Designing a binder for Acyl-CoA:acyl-CoA alkyltransferase: what each substitution teaches

The target is Acyl-CoA:acyl-CoA alkyltransferase from Shewanella oneidensis, and the chain shown may be one domain of it. The binder is a designed miniprotein of 84 residues. Every structure and every change in binding described here is a model's prediction, not a laboratory observation, so whether any of these designs truly binds is unknown.

Target sequence: MKYSRVFINSLAYELAPVVVSSSELESRLAPLYQKFRIPMGQLAALTGITERRWWPKGHQLSDGAINAAHKAIAETGIDVAELGAVVYTGVCRDQHEPATACRIAAALGVSKDTAIYDISNACLGVLSGILDIANRIELGQIKAGMVVSCESARDIVDVTIDNMLADPTMQNFAQSLATLTGGSGAVAVILTDGSLPLTNVRKHQLLGASHLSAPQHHQLCQWGLQEVGHNIYREFMRTDAVTLLKEGVELAKHTWEHFLAQRNWLVEQVDKVICHQVGASNRKQVLSALNIPPEKEFPTYQLLGNMGTVSLPVTAAMAHDQGFLRPGDQVSFLGIGSGLNCMMLGIKW

Starting binder sequence: SEEERAEIAARLRERKGEDPGFFEKLAAAVGPDSTEDEVREKARELGVDLDEDEDVDLVKYVAFAYQFISGEDNPEEYLLEYLR

Co-folded model of the target and the binder:
Amino acid sequence: MKYSRVFINSLAYELAPVVVSSSELESRLAPLYQKFRIPMGQLAALTGITERRWWPKGHQLSDGAINAAHKAIAETGIDVAELGAVVYTGVCRDQHEPATACRIAAALGVSKDTAIYDISNACLGVLSGILDIANRIELGQIKAGMVVSCESARDIVDVTIDNMLADPTMQNFAQSLATLTGGSGAVAVILTDGSLPLTNVRKHQLLGASHLSAPQHHQLCQWGLQEVGHNIYREFMRTDAVTLLKEGVELAKHTWEHFLAQRNWLVEQVDKVICHQVGASNRKQVLSALNIPPEKEFPTYQLLGNMGTVSLPVTAAMAHDQGFLRPGDQVSFLGIGSGLNCMMLGIKW
Amino acid sequence: SEEERAEIAARLRERKGEDPGFFEKLAAAVGPDSTEDEVREKARELGVDLDEDEDVDLVKYVAFAYQFISGEDNPEEYLLEYLR
């Protein structure tokens, strides 16, 4: 996919306010650790994640997304009436129907002509929304659009800890470890064709994207509902973290080769990368397999955990604010999500 | 028991010292879903005899942890520190 007239004008975000340490989560698992005869400190040591963030109890996902959207609008000075699409891309949603984007669009006061819907693509939701809006802009159908998402980890982590304590097996521990890395945040991304009068100077050009998929691995990470009694349902999440990492790295390697060929880039010509945030081992294996020096990547998983689809765009925003991403950099967004899907974007910063 | 853990951990450390590939072989033979009998059999084949009363969970944890961190620079050094 190639783009000639698509710009990212805002990457606004909101971090959840409640800090939750790996030590705190492990203290809740003390009976399990006693049964396994393993010492405390394993969660941080295995993942490289010492903290993550959660929303307050009772927080509504669309409220987080609305707050991020207001920040993006204020940052750009865009007239809300110019938004041709508002797309919500969170893994977490308010309900099955209507689309979570609808409440957000109502709160923003969008035009009657604005397209309003959700995209579901696991950790690639925001990147998928970016490309969906980018395609509409490239075709000349709209001049601007917004991707908005909010992820929340509290409920699924709480349920997972309860399930681990109720079924204290090494198999359940192994399938649950990735869930304990879960963090929370919200993001809003504004894209334009560059023709609108904006108050900010941020104008990152989307150059292109590449994707590959491995749908045979759809069972490696699942988040859903399961029946636990007659008409009684509970959330579950289970992850084969070892296999997911191995197959994810393999898919990322092939996607990277395809991406570099489509961009006509050498790996050395990529100035900076922003990756999905999973953990220390994932970071090292992905960067090594792609031949990317660690100094070209900006990590946030250590204190934010895995925030699902908002991890990558929040990390990019933080990297920009801290001067890591600079005007003129050739930047790649390196996304991977359950399915498996891998998606990589080329951006002139 | 903490004593049982310490004894099993010492045996795992000794085997690693005798065979540089021990953790890799253990992680290939044993997984989180292995039965107790499977773990005892595979550990014995790798030179770690577990008594019938000894719990296998630490062996399963070490095998899982090795697989999870095998891409790190020094995964064996990490495991040796935690087995101390």

How does the starting design sit? Its helix 4 supplies most of the contacts. There, F64 and F68 lie among the target's nonpolar residues, including L177 and V242, while Y61 reaches the target's I38, Q42, L46, M170 and F173. Around this greasy centre is a charged rim: the binder's E4 and D55 pair with the target's R37, D57 with K35, and E72 and D73 with K284. The loop residue P32 bonds backbone to backbone with the target's Q171, and Y78 and Y82 on helix 5 touch A45.

Each candidate below is compared with the parent sequence, meaning the best design so far. A candidate that beats the parent replaces it.

1. What happens when helix 4 takes F to K at position 64, A to P at position 65 and S to D at position 70? Result: the trio is predicted to be strongly harmful, and the parent sequence stays. F64 had been resting against the target's F173, A174, L177 and V242; A65 made only slight contact with L46, and S70 made none that lasted. The model finds no reliable placement for the new side chains. A likely reason is that lysine brings charge to a nonpolar patch while proline disrupts the helix, though the three effects cannot be separated.

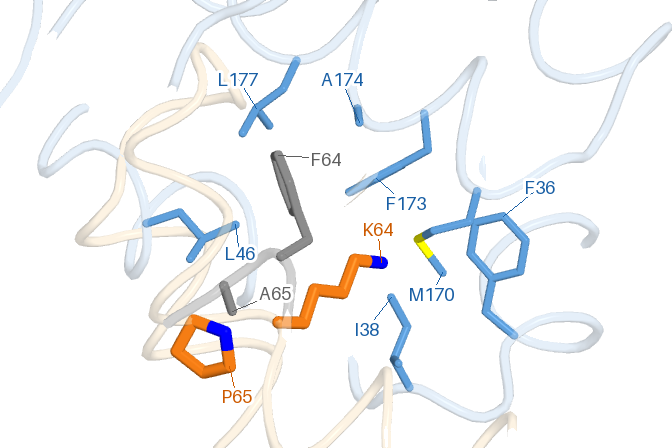
Substitutions F64K and A65P laid onto the earlier design's pose, with the old side chains gray, the new ones orange and the target's F36, I38, L46, M170, F173, A174 and L177 blue. Only one of the repeated predictions is pictured each time, with dashes for its possible hydrogen bonds; a bond that most other predictions lack is treated as absent in the text.

2. Can the edge of the interface be rebuilt with E to Q at position 4 in helix 1, and P to F at position 32 and D to E at position 33 in a loop? Result: this candidate is computed to be very unfavorable, so the parent sequence is kept. Before, E4 paired with the target's R37, P32 touched M170 and A174 and held its backbone bond to Q171, and D33 lay against Q171. Afterwards none of the three is placed with confidence. Phenylalanine is much bulkier than proline and may not fit the loop, but the trial does not isolate it.

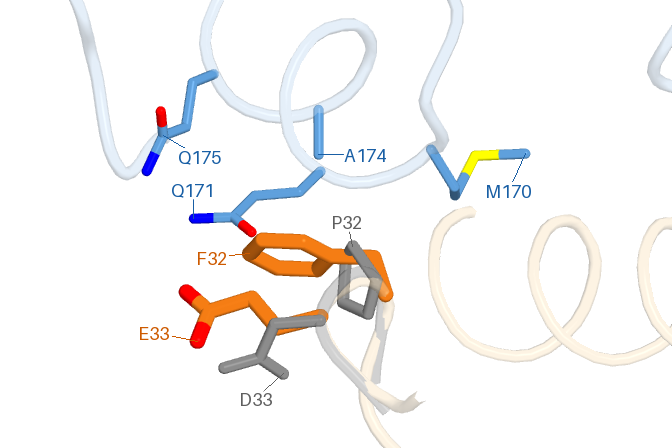
Substitutions P32F and D33E beside the target's M170, Q171, A174 and Q175.

3. Would a larger residue at the start of the chain, S to Y at position 1, go well with a smaller one in helix 4, F to I at position 64? Result: the pair is predicted to be harmful, and the parent sequence does not change. Y1 does gain contact with the target's R37. I64, however, touches only M170, where F64 had met F173, A174, L177 and V242, and D55 loses its salt bridge with R37. Isoleucine has no ring and probably covers less of the nonpolar patch.

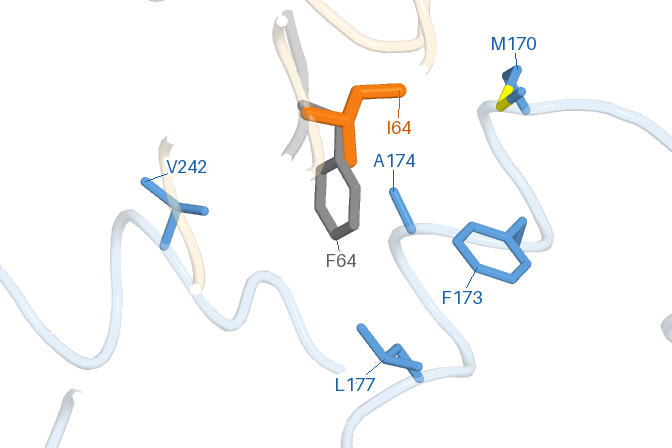
Substitution F64I, with the target's M170, F173, A174, L177 and V242.

4. What if a charge and a ring are both given up, with E to Q at position 4 in helix 1 and Y to V at position 82 in helix 5? Result: the candidate is predicted to be helpful and becomes the new parent sequence. Q4 exchanges a salt bridge with the target's R37 for a hydrogen bond to it. V82 still touches A45, and its backbone now bonds to Q42. Perhaps the smaller valine lets helix 5 sit closer, but the two substitutions share the credit.

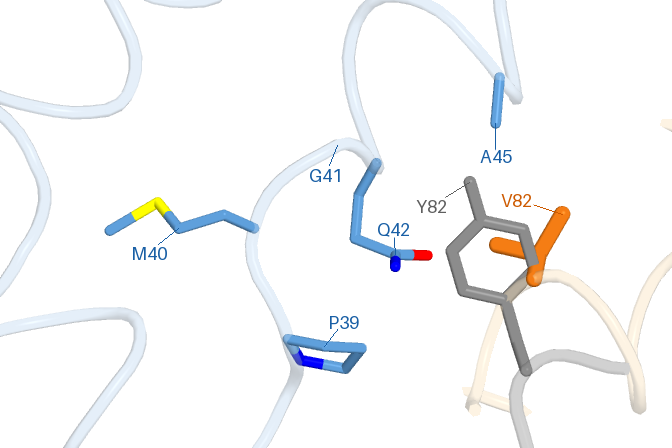
Substitution Y82V near the target's P39, M40, G41, Q42 and A45.

5. Does tyrosine do better at position 82 after all, if V to Y there comes with G to D at position 71 in the loop after helix 4? Result: together they are computed to be unfavorable, and the parent sequence holds. D71 gains a backbone hydrogen bond to the target's K284 and contact with Q285, where G71 had only brushed both. Y82 keeps the backbone bond to Q42 and the contact with A45. On paper nothing is lost, so the contacts do not explain this outcome.

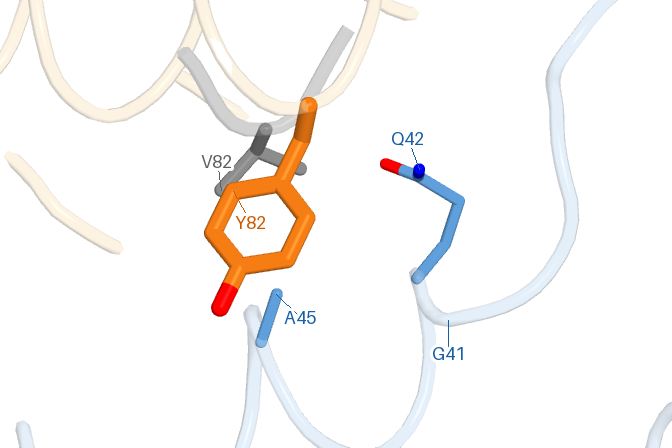
Substitution V82Y, with the target's G41, Q42 and A45.

6. Can the end of helix 4 lose a large ring, F to A at position 68, while the loop beyond it swaps charge for grease, E to L at position 72? Result: predicted to be helpful, this candidate is the next parent sequence. A68 gives up contact with the target's L46, L177, A241 and V242, keeping only its backbone bond to S281. L72 replaces a hydrogen bond to S281 with contact against A280, S281 and K284. Leucine's nonpolar surface may repay part of what the ring gave up, though neither change was tested alone.

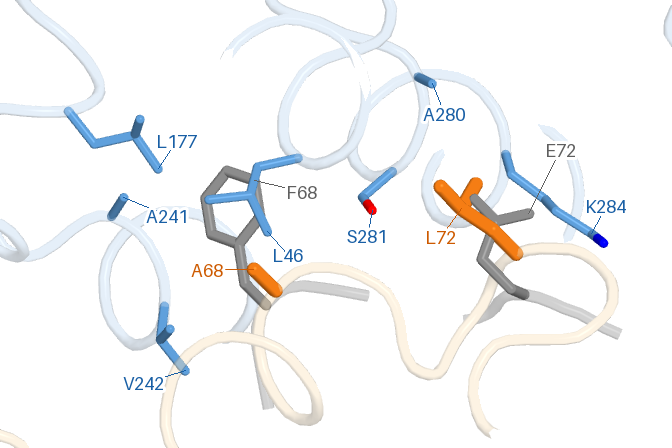
Substitutions F68A and E72L among the target's L46, L177, A241, V242, A280, S281 and K284.

7. Does more nonpolar bulk on helix 4 help, with D to L at position 57 and I to W at position 69? Result: it is predicted to be strongly harmful, and the parent sequence remains. L57 still touches the target's K35 and F36, but the salt bridge with K35 is gone. W69 keeps L46 and adds A45. Since the contacts otherwise grow, the lost charge pairing is a plausible cause; a poor fit of the large tryptophan is not ruled out.

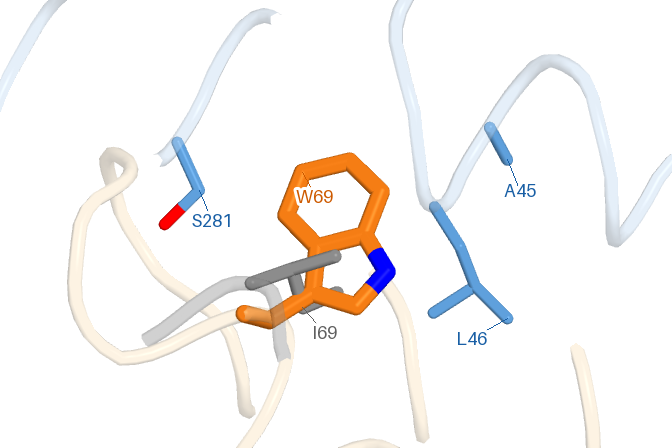
Substitution I69W near the target's A45, L46 and S281.

8. What does a middle-sized residue do at position 68, A to L, alongside A to R at position 6 in helix 1 and E to R at position 81 in helix 5? Result: the candidate is computed to be favorable and is carried forward as the parent sequence. L68 regains contact with the target's L46 and keeps its backbone bond to S281, and F64 touches V242 again. Neither arginine makes a steady contact with the target. Leucine's added nonpolar surface is the visible gain, but a contribution from the arginines cannot be excluded.

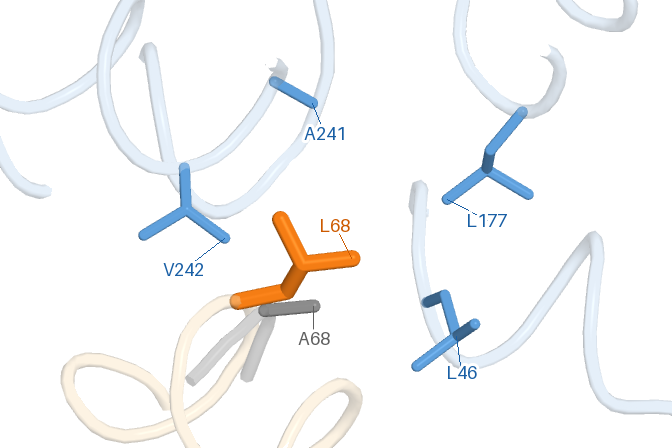
Substitution A68L, with the target's L46, L177, A241 and V242.

9. How much does one hydroxyl matter, when Y to F at position 78 in helix 5 is paired with L to Q at position 58 in helix 4? Result: the pair is predicted to be strongly harmful, and the parent sequence stands. F78 still touches the target's A45 and adds L46, but without a hydroxyl it cannot keep the hydrogen bond to Q42. Q58 gains a bond to the backbone of R37, while R5 loses its own bond there. The blame may be shared.

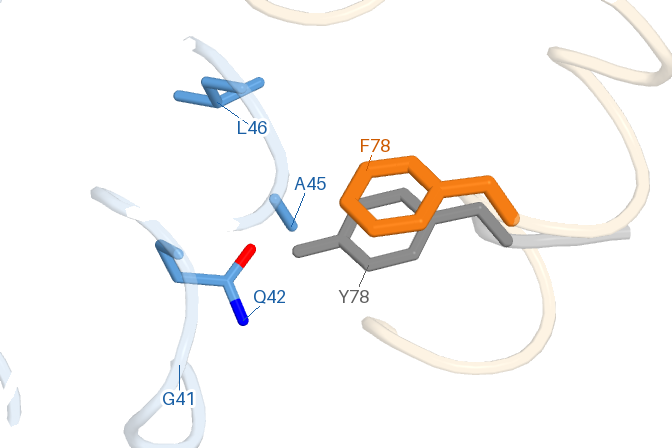
Substitution Y78F beside the target's G41, Q42, A45 and L46.

10. Could a different polar ring serve at position 78, Y to H, together with Q to E at position 67 in helix 4? Result: this is computed to be unfavorable, and the parent sequence is retained. H78 loses the hydrogen bond to the target's Q42 and keeps only a trace of contact with A45, perhaps because histidine is smaller than tyrosine. E67 still lies against V242, and V82 lets go of P39.

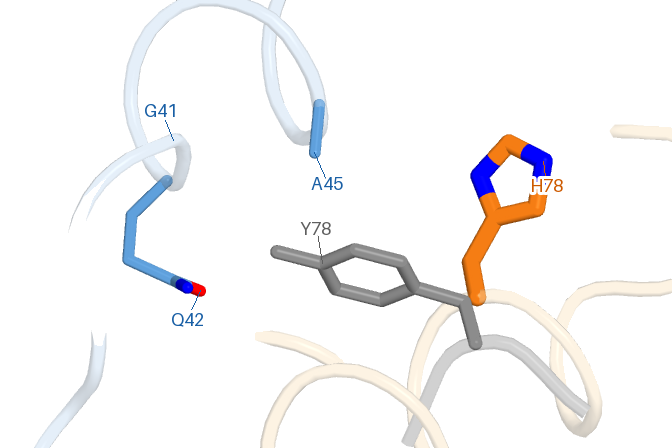
Substitution Y78H, with the target's G41, Q42 and A45.

11. Is leucine's full size needed at position 72, or will L to A do, with D to E at position 55 in a loop and A to S at position 65 in helix 4? Result: the trio is predicted to be harmful, so the parent sequence is unchanged. E55 gains a salt bridge with the target's R37, and S65 touches L46 as faintly as before. A72 keeps S281 and adds a backbone bond to K284, but its short side chain no longer covers A280. That loss of nonpolar surface may outweigh the gains.

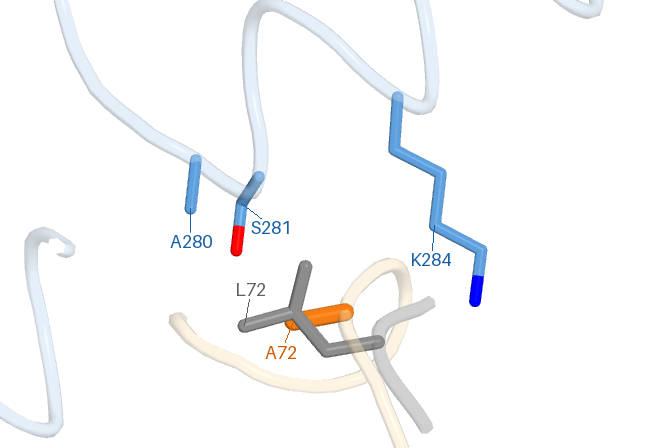
Substitution L72A near the target's A280, S281 and K284.

12. Can helix 4 trade one large side chain for two moderate ones, F to L at position 64 and A to V at position 65? Result: the trade is computed to be unfavorable, and the parent sequence stays in place. L64 holds the target's F173 and A174 but loses L177 and V242. V65 gains L46, yet Y61 and L68 both lose that same residue. The smaller side chain at 64 probably leaves the patch less well covered.

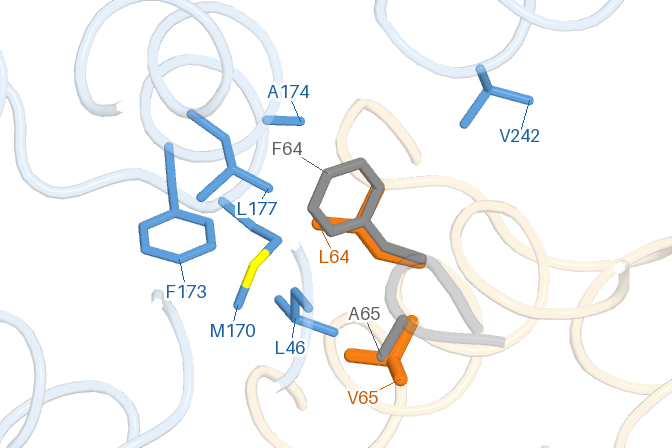
Substitutions F64L and A65V among the target's L46, M170, F173, A174, L177 and V242.

13. What if position 72 has no side chain at all, L to G, while helix 4 takes L to M at position 58 and K to H at position 60? Result: the candidate is predicted to be strongly harmful, and the parent sequence is kept. G72 retains only a light touch on the target's K284. M58 gains R37, and H60 still meets M170, but P32 and D33 lose their hold on Q171. Glycine offers no side chain to cover this spot, which probably contributes.

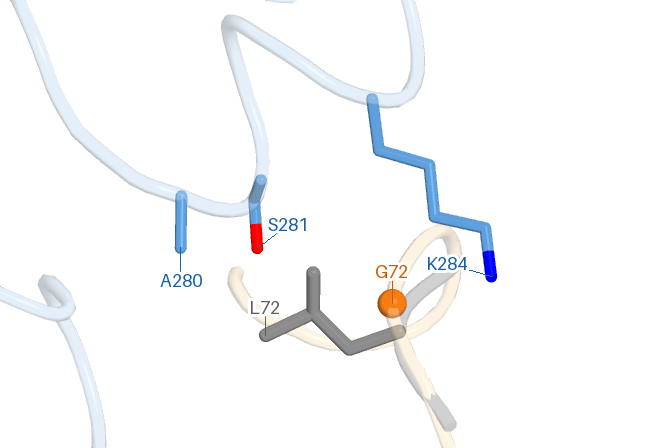
Substitution L72G, with the target's A280, S281 and K284.

14. Can the charge facing the target's R37 be reversed, R to E at position 5 in helix 1, with K to V at position 60 in helix 4? Result: the pair is predicted to be harmful, and the parent sequence persists. E5 forms a salt bridge with R37, replacing R5's hydrogen bond to that residue's backbone. V60 still touches M170, while P32 loses its backbone bond to Q171. An attraction between opposite charges is gained, so the local contacts at position 5 do not account for the decline.

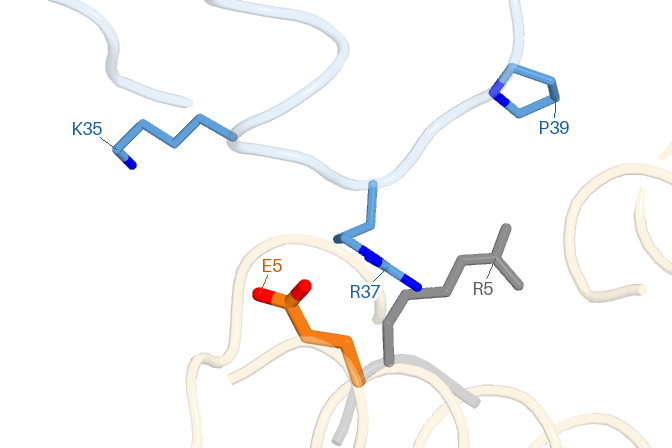
Substitution R5E beside the target's K35, R37 and P39.

15. Do close relatives work as well, with F to Y at position 64 in helix 4, L to M at position 72 and D to R at position 33 in their loops? Result: computed to be unfavorable, the trio leaves the parent sequence as it was. Y64 keeps all of F64's contacts and adds the target's M170; M72 keeps A280, S281 and K284; R33 still touches Q171. The losses lie elsewhere: P32's backbone bond to Q171 and V82's contact with P39. The contacts give no clear reason.

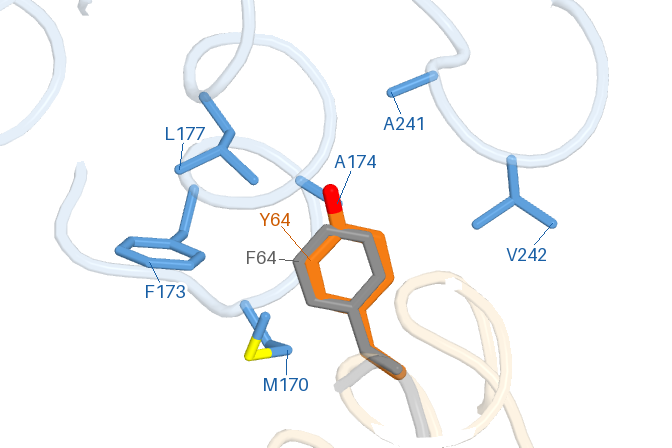
Substitution F64Y near the target's M170, F173, A174, L177, A241 and V242.

The best design overall is therefore the parent sequence set by candidate 8. It differs from the start by E4Q, A6R, F68L, E72L, E81R and Y82V, and is predicted to be a large improvement on it.

Final binder sequence: SEEQRREIAARLRERKGEDPGFFEKLAAAVGPDSTEDEVREKARELGVDLDEDEDVDLVKYVAFAYQLISGLDNPEEYLLRVLR

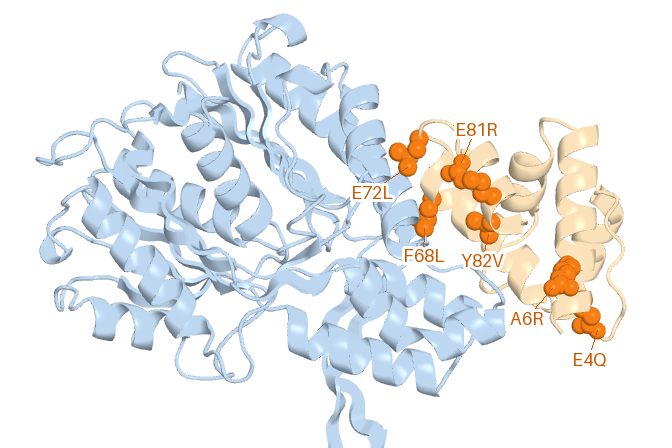
The whole final complex, with the target pale blue, the binder pale orange and the side chains that differ from the start shown as orange spheres.

What does this target want from a binder? The predictions favor a nonpolar centre on helix 4. Position 64 suits phenylalanine: lysine, isoleucine, leucine and tyrosine all came out worse there, each with other changes alongside. Position 68 seems to prefer leucine, and the gains seen along the way do not prove that the original ring was a fault. At position 72, leucine beside the target's A280, S281 and K284 is favored, while alanine, glycine and methionine all sat in weaker candidates.

Polar groups matter where they have a partner. Tyrosine at position 78 both touches A45 and bonds to Q42, and neither phenylalanine nor histidine keeps both. Aspartate at position 57 pairs with K35 and looks worth keeping. At position 82, valine is favored over tyrosine in both directions tested, though never alone. P32 and D33, next to Q171, are best left as they are.

What should be avoided? Charge or lost bulk at position 64, a shortened side chain at position 72, and faith in contact counting. New salt bridges to the target's R37 appeared in candidates predicted to be worse, and replacing E4's salt bridge with glutamine's hydrogen bond was part of a predicted gain. Because substitutions were nearly always tested together, these lessons are leanings to be checked one change at a time.